The target is the DNA mismatch endonuclease Vsr from Rhizobiaceae.

Target sequence: MPALKRTDVHSPSVRSFNMSRIRSVDTAPEMLIRRGLHARGRRFRLHTPNVPGRPDLLFPKHQAAFFVHGCFWHGHTCPLFRVPASRTEFWIRKIGANRLRDQRNSQELVAQGWRVLVIWECSTRGRAKRPVGEVLDLCESFLDGDTKRMEITGEWE

Starting nanobody, numbered sequentially like the target: QVQLQESGGGLVQAGSSLRLACAATGSTSSILLIGWYRQAPGKQRGMVAIISGGGNTTYADSVKGRFTISRDNAKNTVYLQMNSLKPEDTATYYCHAVVVITTENLGGVYQYWGQGTQVTVSS

Folding the sequences together gives this model.
Amino acid sequence: MPALKRTDVHSPSVRSFNMSRIRSVDTAPEMLIRRGLHARGRRFRLHTPNVPGRPDLLFPKHQAAFFVHGCFWHGHTCPLFRVPASRTEFWIRKIGANRLRDQRNSQELVAQGWRVLVIWECSTRGRAKRPVGEVLDLCESFLDGDTKRMEITGEWE
Amino acid sequence: QVQLQESGGGLVQAGSSLRLACAATGSTSSILLIGWYRQAPGKQRGMVAIISGGGNTTYADSVKGRFTISRDNAKNTVYLQMNSLKPEDTATYYCHAVVVITTENLGGVYQYWGQGTQVTVSS
Repeated sequence: MPALKRTDVHSPSVRSFNMSRIRSVDTAPEMLIRRGLHARGRRFRLHTPNVPGRPDLLFPKHQAAFFVHGCFWHGHTCPLFRVPASRTEFWIRKIGANRLRDQRNSQELVAQGWRVLVIWECSTRGRAKRPVGEVLDLCESFLDGDTKRMEITGEWE
Repeated sequence: QVQLQESGGGLVQAGSSLRLACAATGSTSSILLIGWYRQAPGKQRGMVAIISGGGNTTYADSVKGRFTISRDNAKNTVYLQMNSLKPEDTATYYCHAVVVITTENLGGVYQYWGQGTQVTVSS
């Protein structure tokens, strides 16, 4: 569900035609994390070749790799995850493959000495979101500690 | 491995209700999606309703407003409440589960099906 400003489709078909021009790195959860950490004085790299899984943010000084995951695309069992009624089998296979790839990438990164943080979309948007400052605090706590793997999720029952 | 056992099918008159149950046993903590498909004679098997681990539901257009999927996690059982049944709902109903296993040597996306339970709706 990559659309941005909220998205759904009616008028949706009109927005759909226009959305091909709207694709931008400043949408959504990834940009919120990047800008928030930059404002707090953290420095990171965005495009590092040869790092497994192509992390969204890389902190070589802290040996940390961050992934900002969309909850639909990566199959997170949270309030944002719903399988579409059309092409259901296709989406099941696609999302399952993505989860397997995510796990393999995480394992490979840890084996290479990286610490891995996953920030789930539901922590930054939707009914389960956390205050943005809290999400950034958790990111910084991970950076400044020595935990090898951590996930930040939204909060729901 | 996950085993699925359906129950609750039968013969009813149009306008009646039925409640199907699907009991899941085995490695149920890894279930990503669980739900119901149906197949009428001469038709392809089609999705009826799915519930995710987070509780979100998806329905085929033909059953929205009449069917409700729910689950009881303590019993590892998923229910399909079918109200206002129509003759075109006549089909074999199958429970279906999608499991994603991420352990190193057994990783994969696995799908499991029950044996099916017949629902027949007479006019």

All structures and binding effects described here are computed predictions rather than laboratory measurements.

Trial 1 introduces G54A+V100F into the starting nanobody, the initial reference. G54 in CDR2 grazes target T77 and C78, while V100 in CDR3 packs against target R99. Of the two designs, the variant is predicted to be by far the better binder, and it becomes the reference. A54 rests on target C78 and P79, and F100 reaches target L100 as well as R99. Added nonpolar surface against both the target loop and helix probably contributes, although the two effects cannot be separated.

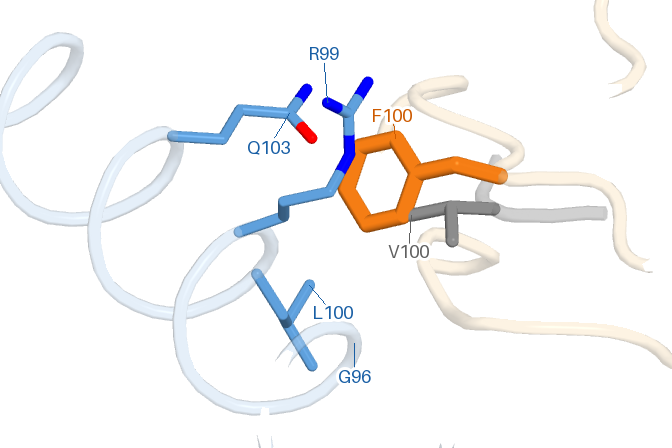
V100F near target G96, R99, L100 and Q103, with the old side chain gray, the new one orange and target residues blue. Each close-up shows one of several predicted models, with close polar atoms joined by dashes; the text goes by what most predictions agree on, which may be fewer bonds.

Trial 2 tests L32N+G53S+T57I. L32 in CDR1 packs against target T77 and F81. In CDR2, G53 skims target T77 and the T57 backbone hydrogen-bonds to target R82. With these mutations in place, predicted binding improves, and all three are carried forward. N32 and S53 touch T77 only lightly, and I57 keeps the backbone bond. Binder F100 gains target F81 and I95, and framework M47 gains target T88, so the benefit may come from better seating of the surrounding interface.

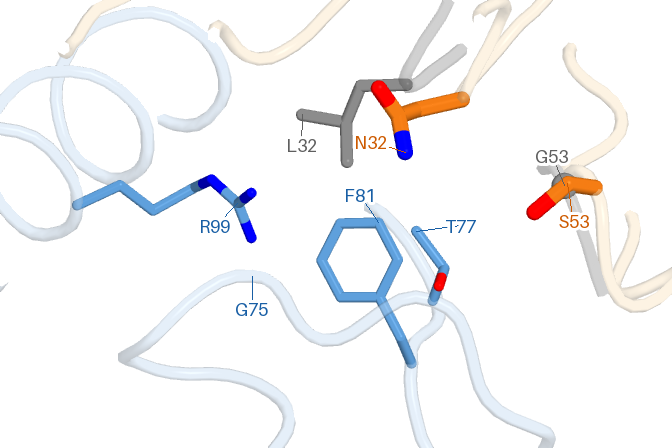
L32N and G53S near target G75, T77, F81 and R99.

Trial 3 makes N56Y+I57D in CDR2. N56 hydrogen-bonds to the backbone of target P79 and F81 and lies against R82, to which the I57 backbone also bonds. The change seems to hurt predicted binding, and the reference stands. Y56 bonds to and packs against R82 but gives up the bonds to the target backbone, while D57 makes no lasting contact. A compact amide probably suits this loop edge better than a large ring does.

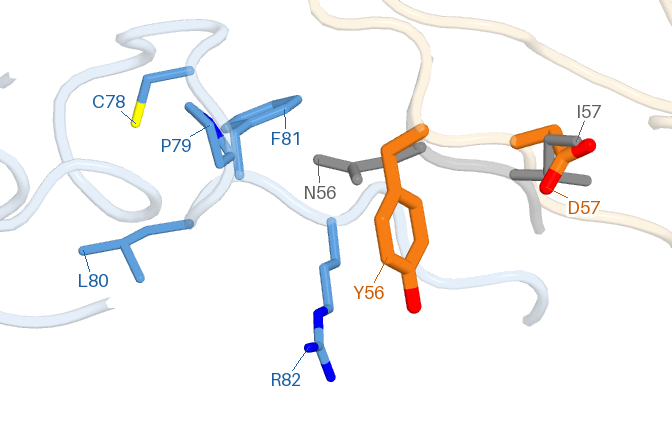
N56Y and I57D beside target C78, P79, L80, F81 and R82.

Trial 4 combines T58Y+F100M+G107E. T58 in CDR2 hydrogen-bonds to the backbone of target V83 and packs against A85. In CDR3, F100 contacts target F81, I95, G96 and R99, and G107 brushes target L100. The reference is predicted to be much the better binder. The variant cannot be placed reliably on the target, so its contacts are unknown. Tyrosine may be too long to reproduce the threonine's bond, but any of the mutations could be responsible.

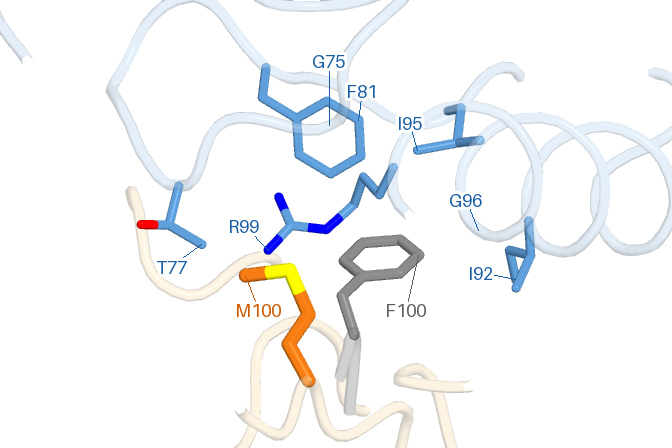
F100M, with the variant laid onto the reference pose, among target G75, T77, F81, I92, I95, G96 and R99.

Trial 5 places A54R+N56W in CDR2, where A54 packs against target C78 and N56 bonds to the backbone of target P79 and F81. With this pair, the modelled binding is far weaker than that of the reference. R54 reaches target W156 and forms a salt bridge with E157, while W56 lies against target C78, P79 and R127. The bonds from position 56 disappear, as does that between binder I57 and target R82. The new contacts apparently cannot replace close hydrogen bonding along the loop.

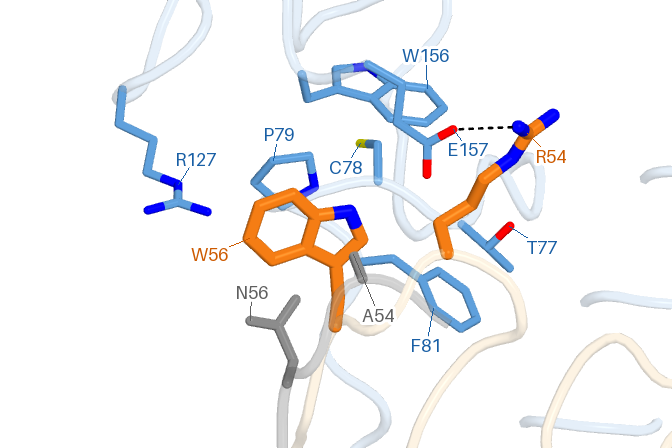
N56W and A54R with target T77, C78, P79, F81, R127, W156 and E157.

Trial 6 alters CDR3 with F100V+I101T+G108F. F100 sits between target F81 and the helix bearing I95, G96 and R99. I101 has no stable contact, and G108 lightly touches target G96 and L100. The change appears very damaging to predicted binding and is dropped. No dependable pose emerges. Valine may underfill the space at 100, or phenylalanine at 108 may crowd the helix.

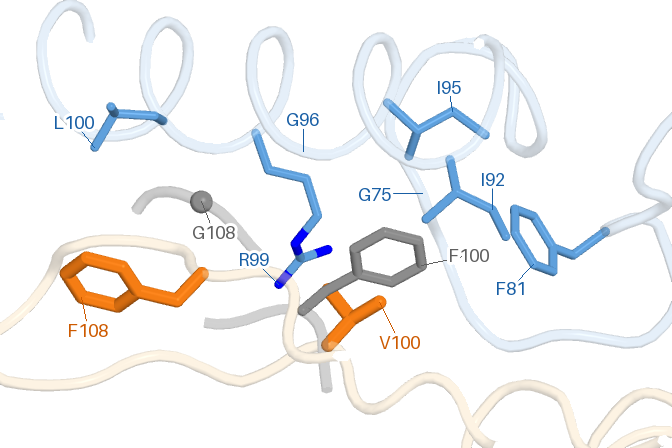
F100V and G108F near target G75, F81, I92, I95, G96, R99 and L100.

Trial 7 tests I57V+F100H+Q111I. The I57 backbone bonds to target R82, F100 bridges target F81 and the helix, and Q111 in CDR3 grazes target R93. Of the two designs, the reference is expected to bind far better. V57 preserves the backbone bond, and I111 has no steady partner. H100 bonds to and packs against R99 but loses F81, I95 and G96, while binder L33 loses target V83. A polar ring may suit this largely nonpolar patch poorly, though its effect is not isolated.

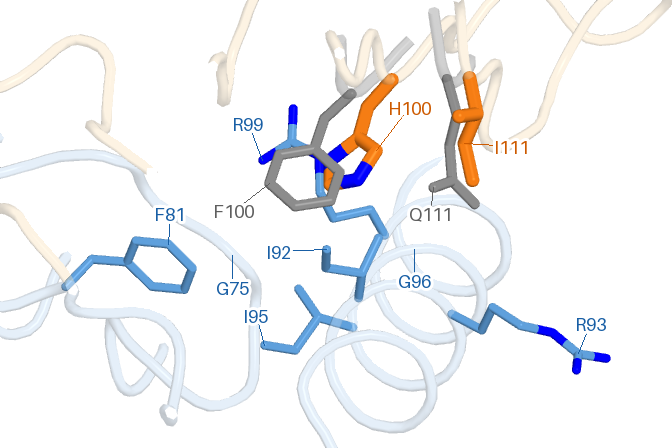
F100H and Q111I with target G75, F81, I92, R93, I95, G96 and R99.

Trial 8 introduces H96P+G108I+Q111R in CDR3. The original residues make only glancing contacts: H96 with target I92, G108 with target G96 and L100, and Q111 with target R93. With these mutations, the target is predicted to be engaged less well than by the reference. R111 forms a salt bridge with target E89 and packs against I92, but P96 and I108 hold no contact. Adding proline and removing glycine both restrict the backbone, which may unsettle CDR3 enough to outweigh the charge pair.

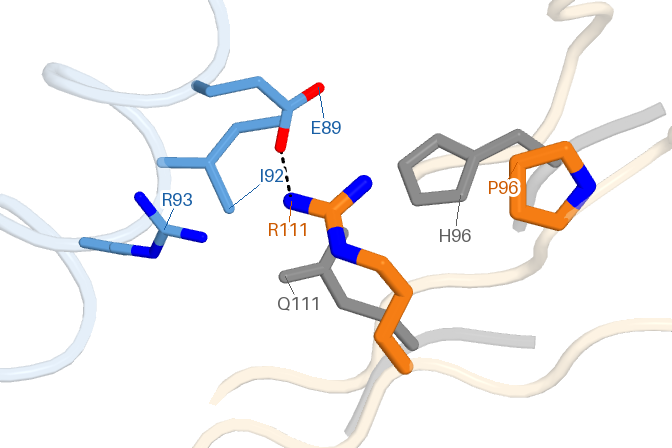
Q111R and H96P beside target E89, I92 and R93.

Trial 9 restores three starting residues with A54G+I57T+F100V. A54 packs against target C78, the I57 backbone bonds to target R82, and F100 touches target F81, I95, G96 and R99. The change seems to weaken predicted binding greatly, and the reference is kept. The variant's placement is uncertain. Since threonine at 57 made the same backbone bond earlier, lost packing at 54 and 100 is the likelier cause, consistent with trial 1.

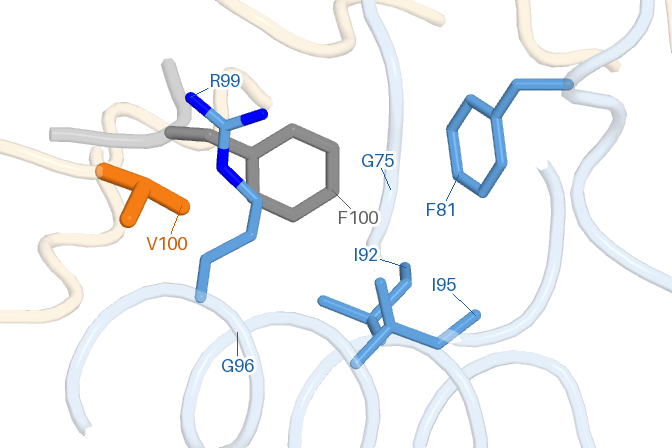
F100V among target G75, F81, I92, I95, G96 and R99.

Trial 10 pairs N56W+E104H. N56 bonds to the backbone of target P79 and F81, whereas E104 in CDR3 has no regular partner. The reference is again predicted to be the better binder. W56 packs only against target R82, and H104 just reaches target L100. Binder N32 and S53 gain hydrogen bonds to target T77, but the bonds from 56 and 57 are lost. As in trials 3 and 5, an aromatic residue at 56 seems to disrupt pairing with the loop.

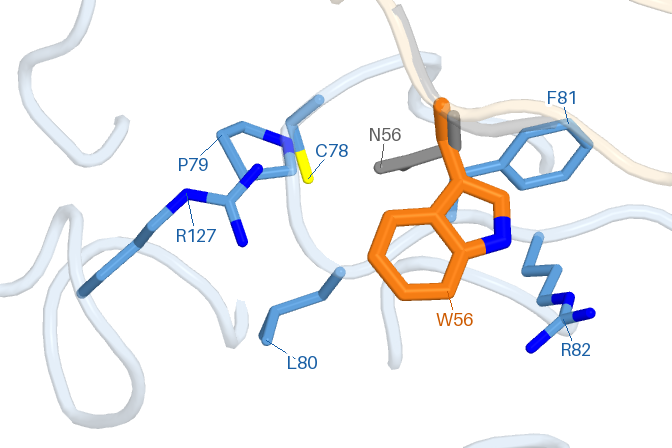
N56W beside target C78, P79, L80, F81, R82 and R127.

Trial 11 makes L33F+S52W+V109F. L33 in CDR1 packs against target F81, V83 and I92, S52 in CDR2 brushes target F81, and V109 in CDR3 rests on target I92 and G96. With these rings in place, computed binding falls far below that of the reference. No reliable arrangement is found. Enlarging several side chains that already touch the target may overfill the interface.

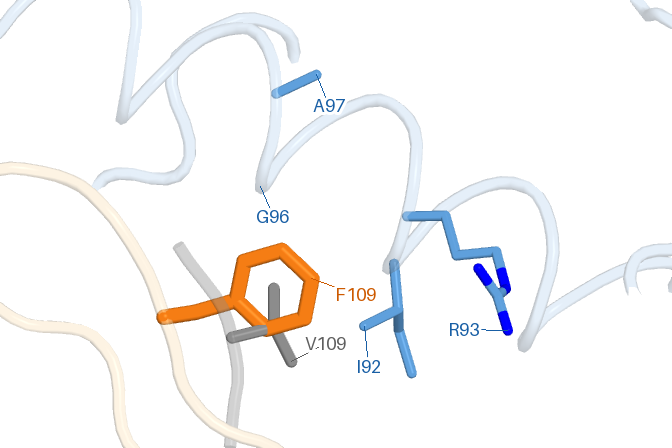
V109F near target I92, R93, G96 and A97.

Trial 12 tests S52R+F100T+I101Q. S52 lies at the edge of target F81, F100 packs against that ring and the adjacent helix, and I101 makes no persistent contact. The change appears to cost a great deal of predicted affinity and is discarded. The bound geometry is too uncertain to interpret. Arginine may crowd F81, and threonine may be too small and polar at 100.

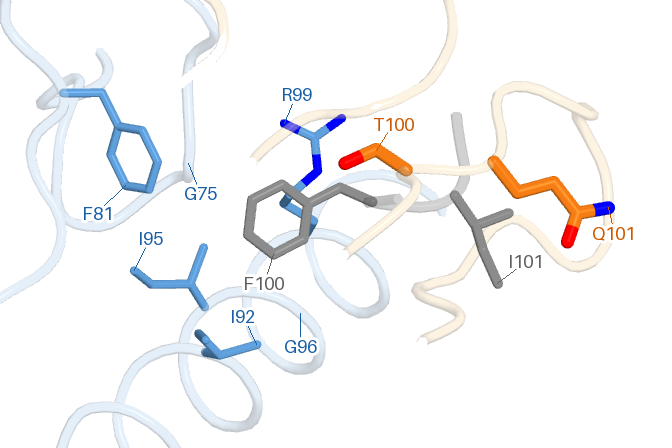
F100T and I101Q, with the variant laid onto the reference pose, near target G75, F81, I92, I95, G96 and R99.

Trial 13 makes the single mutation F100I, replacing the ring that contacts target F81, I95, G96 and R99. Neither design is predicted to be clearly the better binder, so F100 stays. I100 packs only against R99, while binder N32 and S53 gain hydrogen bonds to target T77, which may compensate. An aromatic ring therefore seems dispensable here, and the earlier losses cannot simply be assigned to its removal.

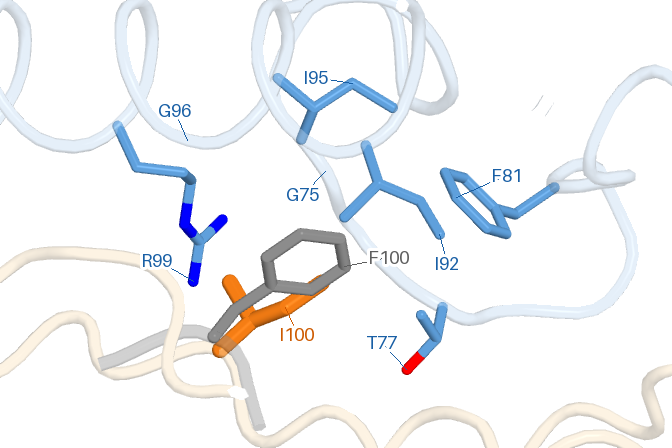
F100I among target G75, T77, F81, I92, I95, G96 and R99.

Trial 14 tests T102I in CDR3, where threonine makes slight contact with target Q103. With T102I in place, the target is predicted to be engaged about as well as by the reference, which is retained. I102 packs against Q103, and framework Y37 gains a hydrogen bond to target E89. Extra hydrocarbon beside a polar glutamine apparently offers little.

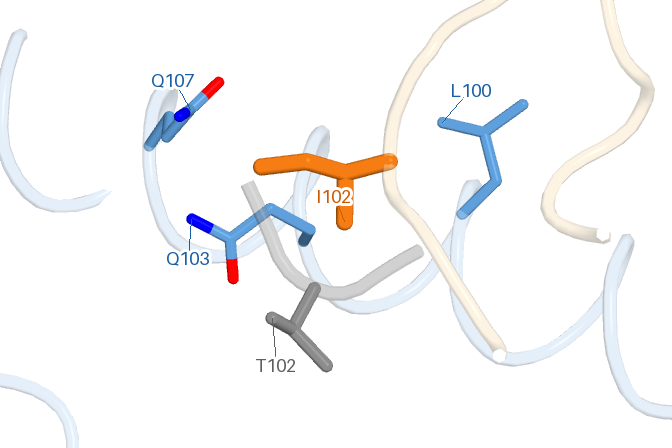
T102I, with the old binder laid onto the new pose, near target L100, Q103 and Q107.

Trial 15 tests T102N, replacing the same threonine at the fringe of target Q103. The change seems to help predicted binding, and the variant becomes the reference. N102 packs against Q103, and binder N32 and S53 hydrogen-bond to target T77. An amide may suit these polar surroundings, but the contacts do not fully explain the gain, since similar ones appeared without benefit in trials 13 and 14.

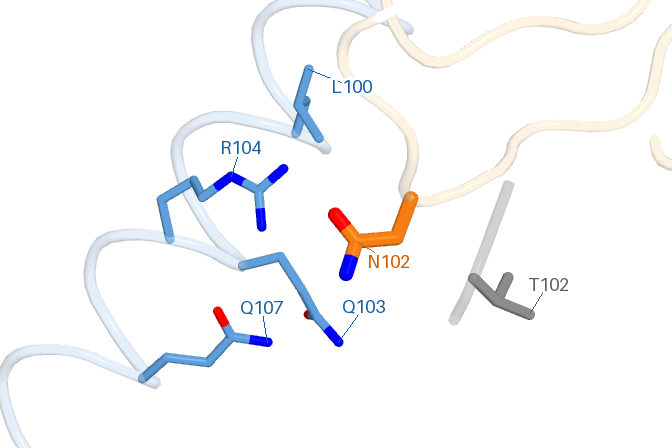
T102N, with the old binder laid onto the new pose, near target L100, Q103, R104 and Q107.

The best design overall carries L32N+G53S+G54A+T57I+V100F+T102N. It has a confidently modelled interface and is predicted to bind far better than the starting nanobody.

Final sequence: QVQLQESGGGLVQAGSSLRLACAATGSTSSINLIGWYRQAPGKQRGMVAIISSAGNITYADSVKGRFTISRDNAKNTVYLQMNSLKPEDTATYYCHAVVFINTENLGGVYQYWGQGTQVTVSS

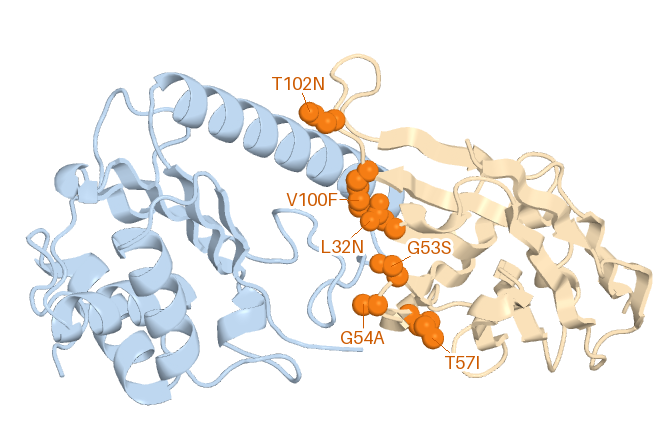
The final complex, with the target pale blue, the binder pale orange and side chains that differ from the start shown as orange spheres.

The predictions favor a binder that grips both the target loop from T77 to A85 and the helical surface from T88 to Q103. Along the loop, they favor compact side chains. Binder N32 and S53 hydrogen-bond to target T77, and A54 packs against target C78 and P79. Binder N56 bonds to the target backbone at C78, P79 and F81, and T58 does so at V83. Position 57 bonds to target R82 through its own backbone, a contact seen with threonine, isoleucine and valine.

Against the helix, the favored residues are mostly nonpolar. Binder L33 and V98 cover target I92, with framework Y37 and M47 resting on target E89 and T88. Position 100 does best with a sizeable hydrophobic residue against target R99, either phenylalanine or isoleucine. At 102, beside target Q103, asparagine is preferred to threonine or isoleucine.

The predictions argue against aromatic residues at 56 and against gaining a peripheral salt bridge at the cost of the loop hydrogen bonds. Bulky replacements at 33, 52, 54, 58 and 107 to 109, and small or polar ones at 100, are also disfavored, though less certainly, because each was tested only alongside other mutations.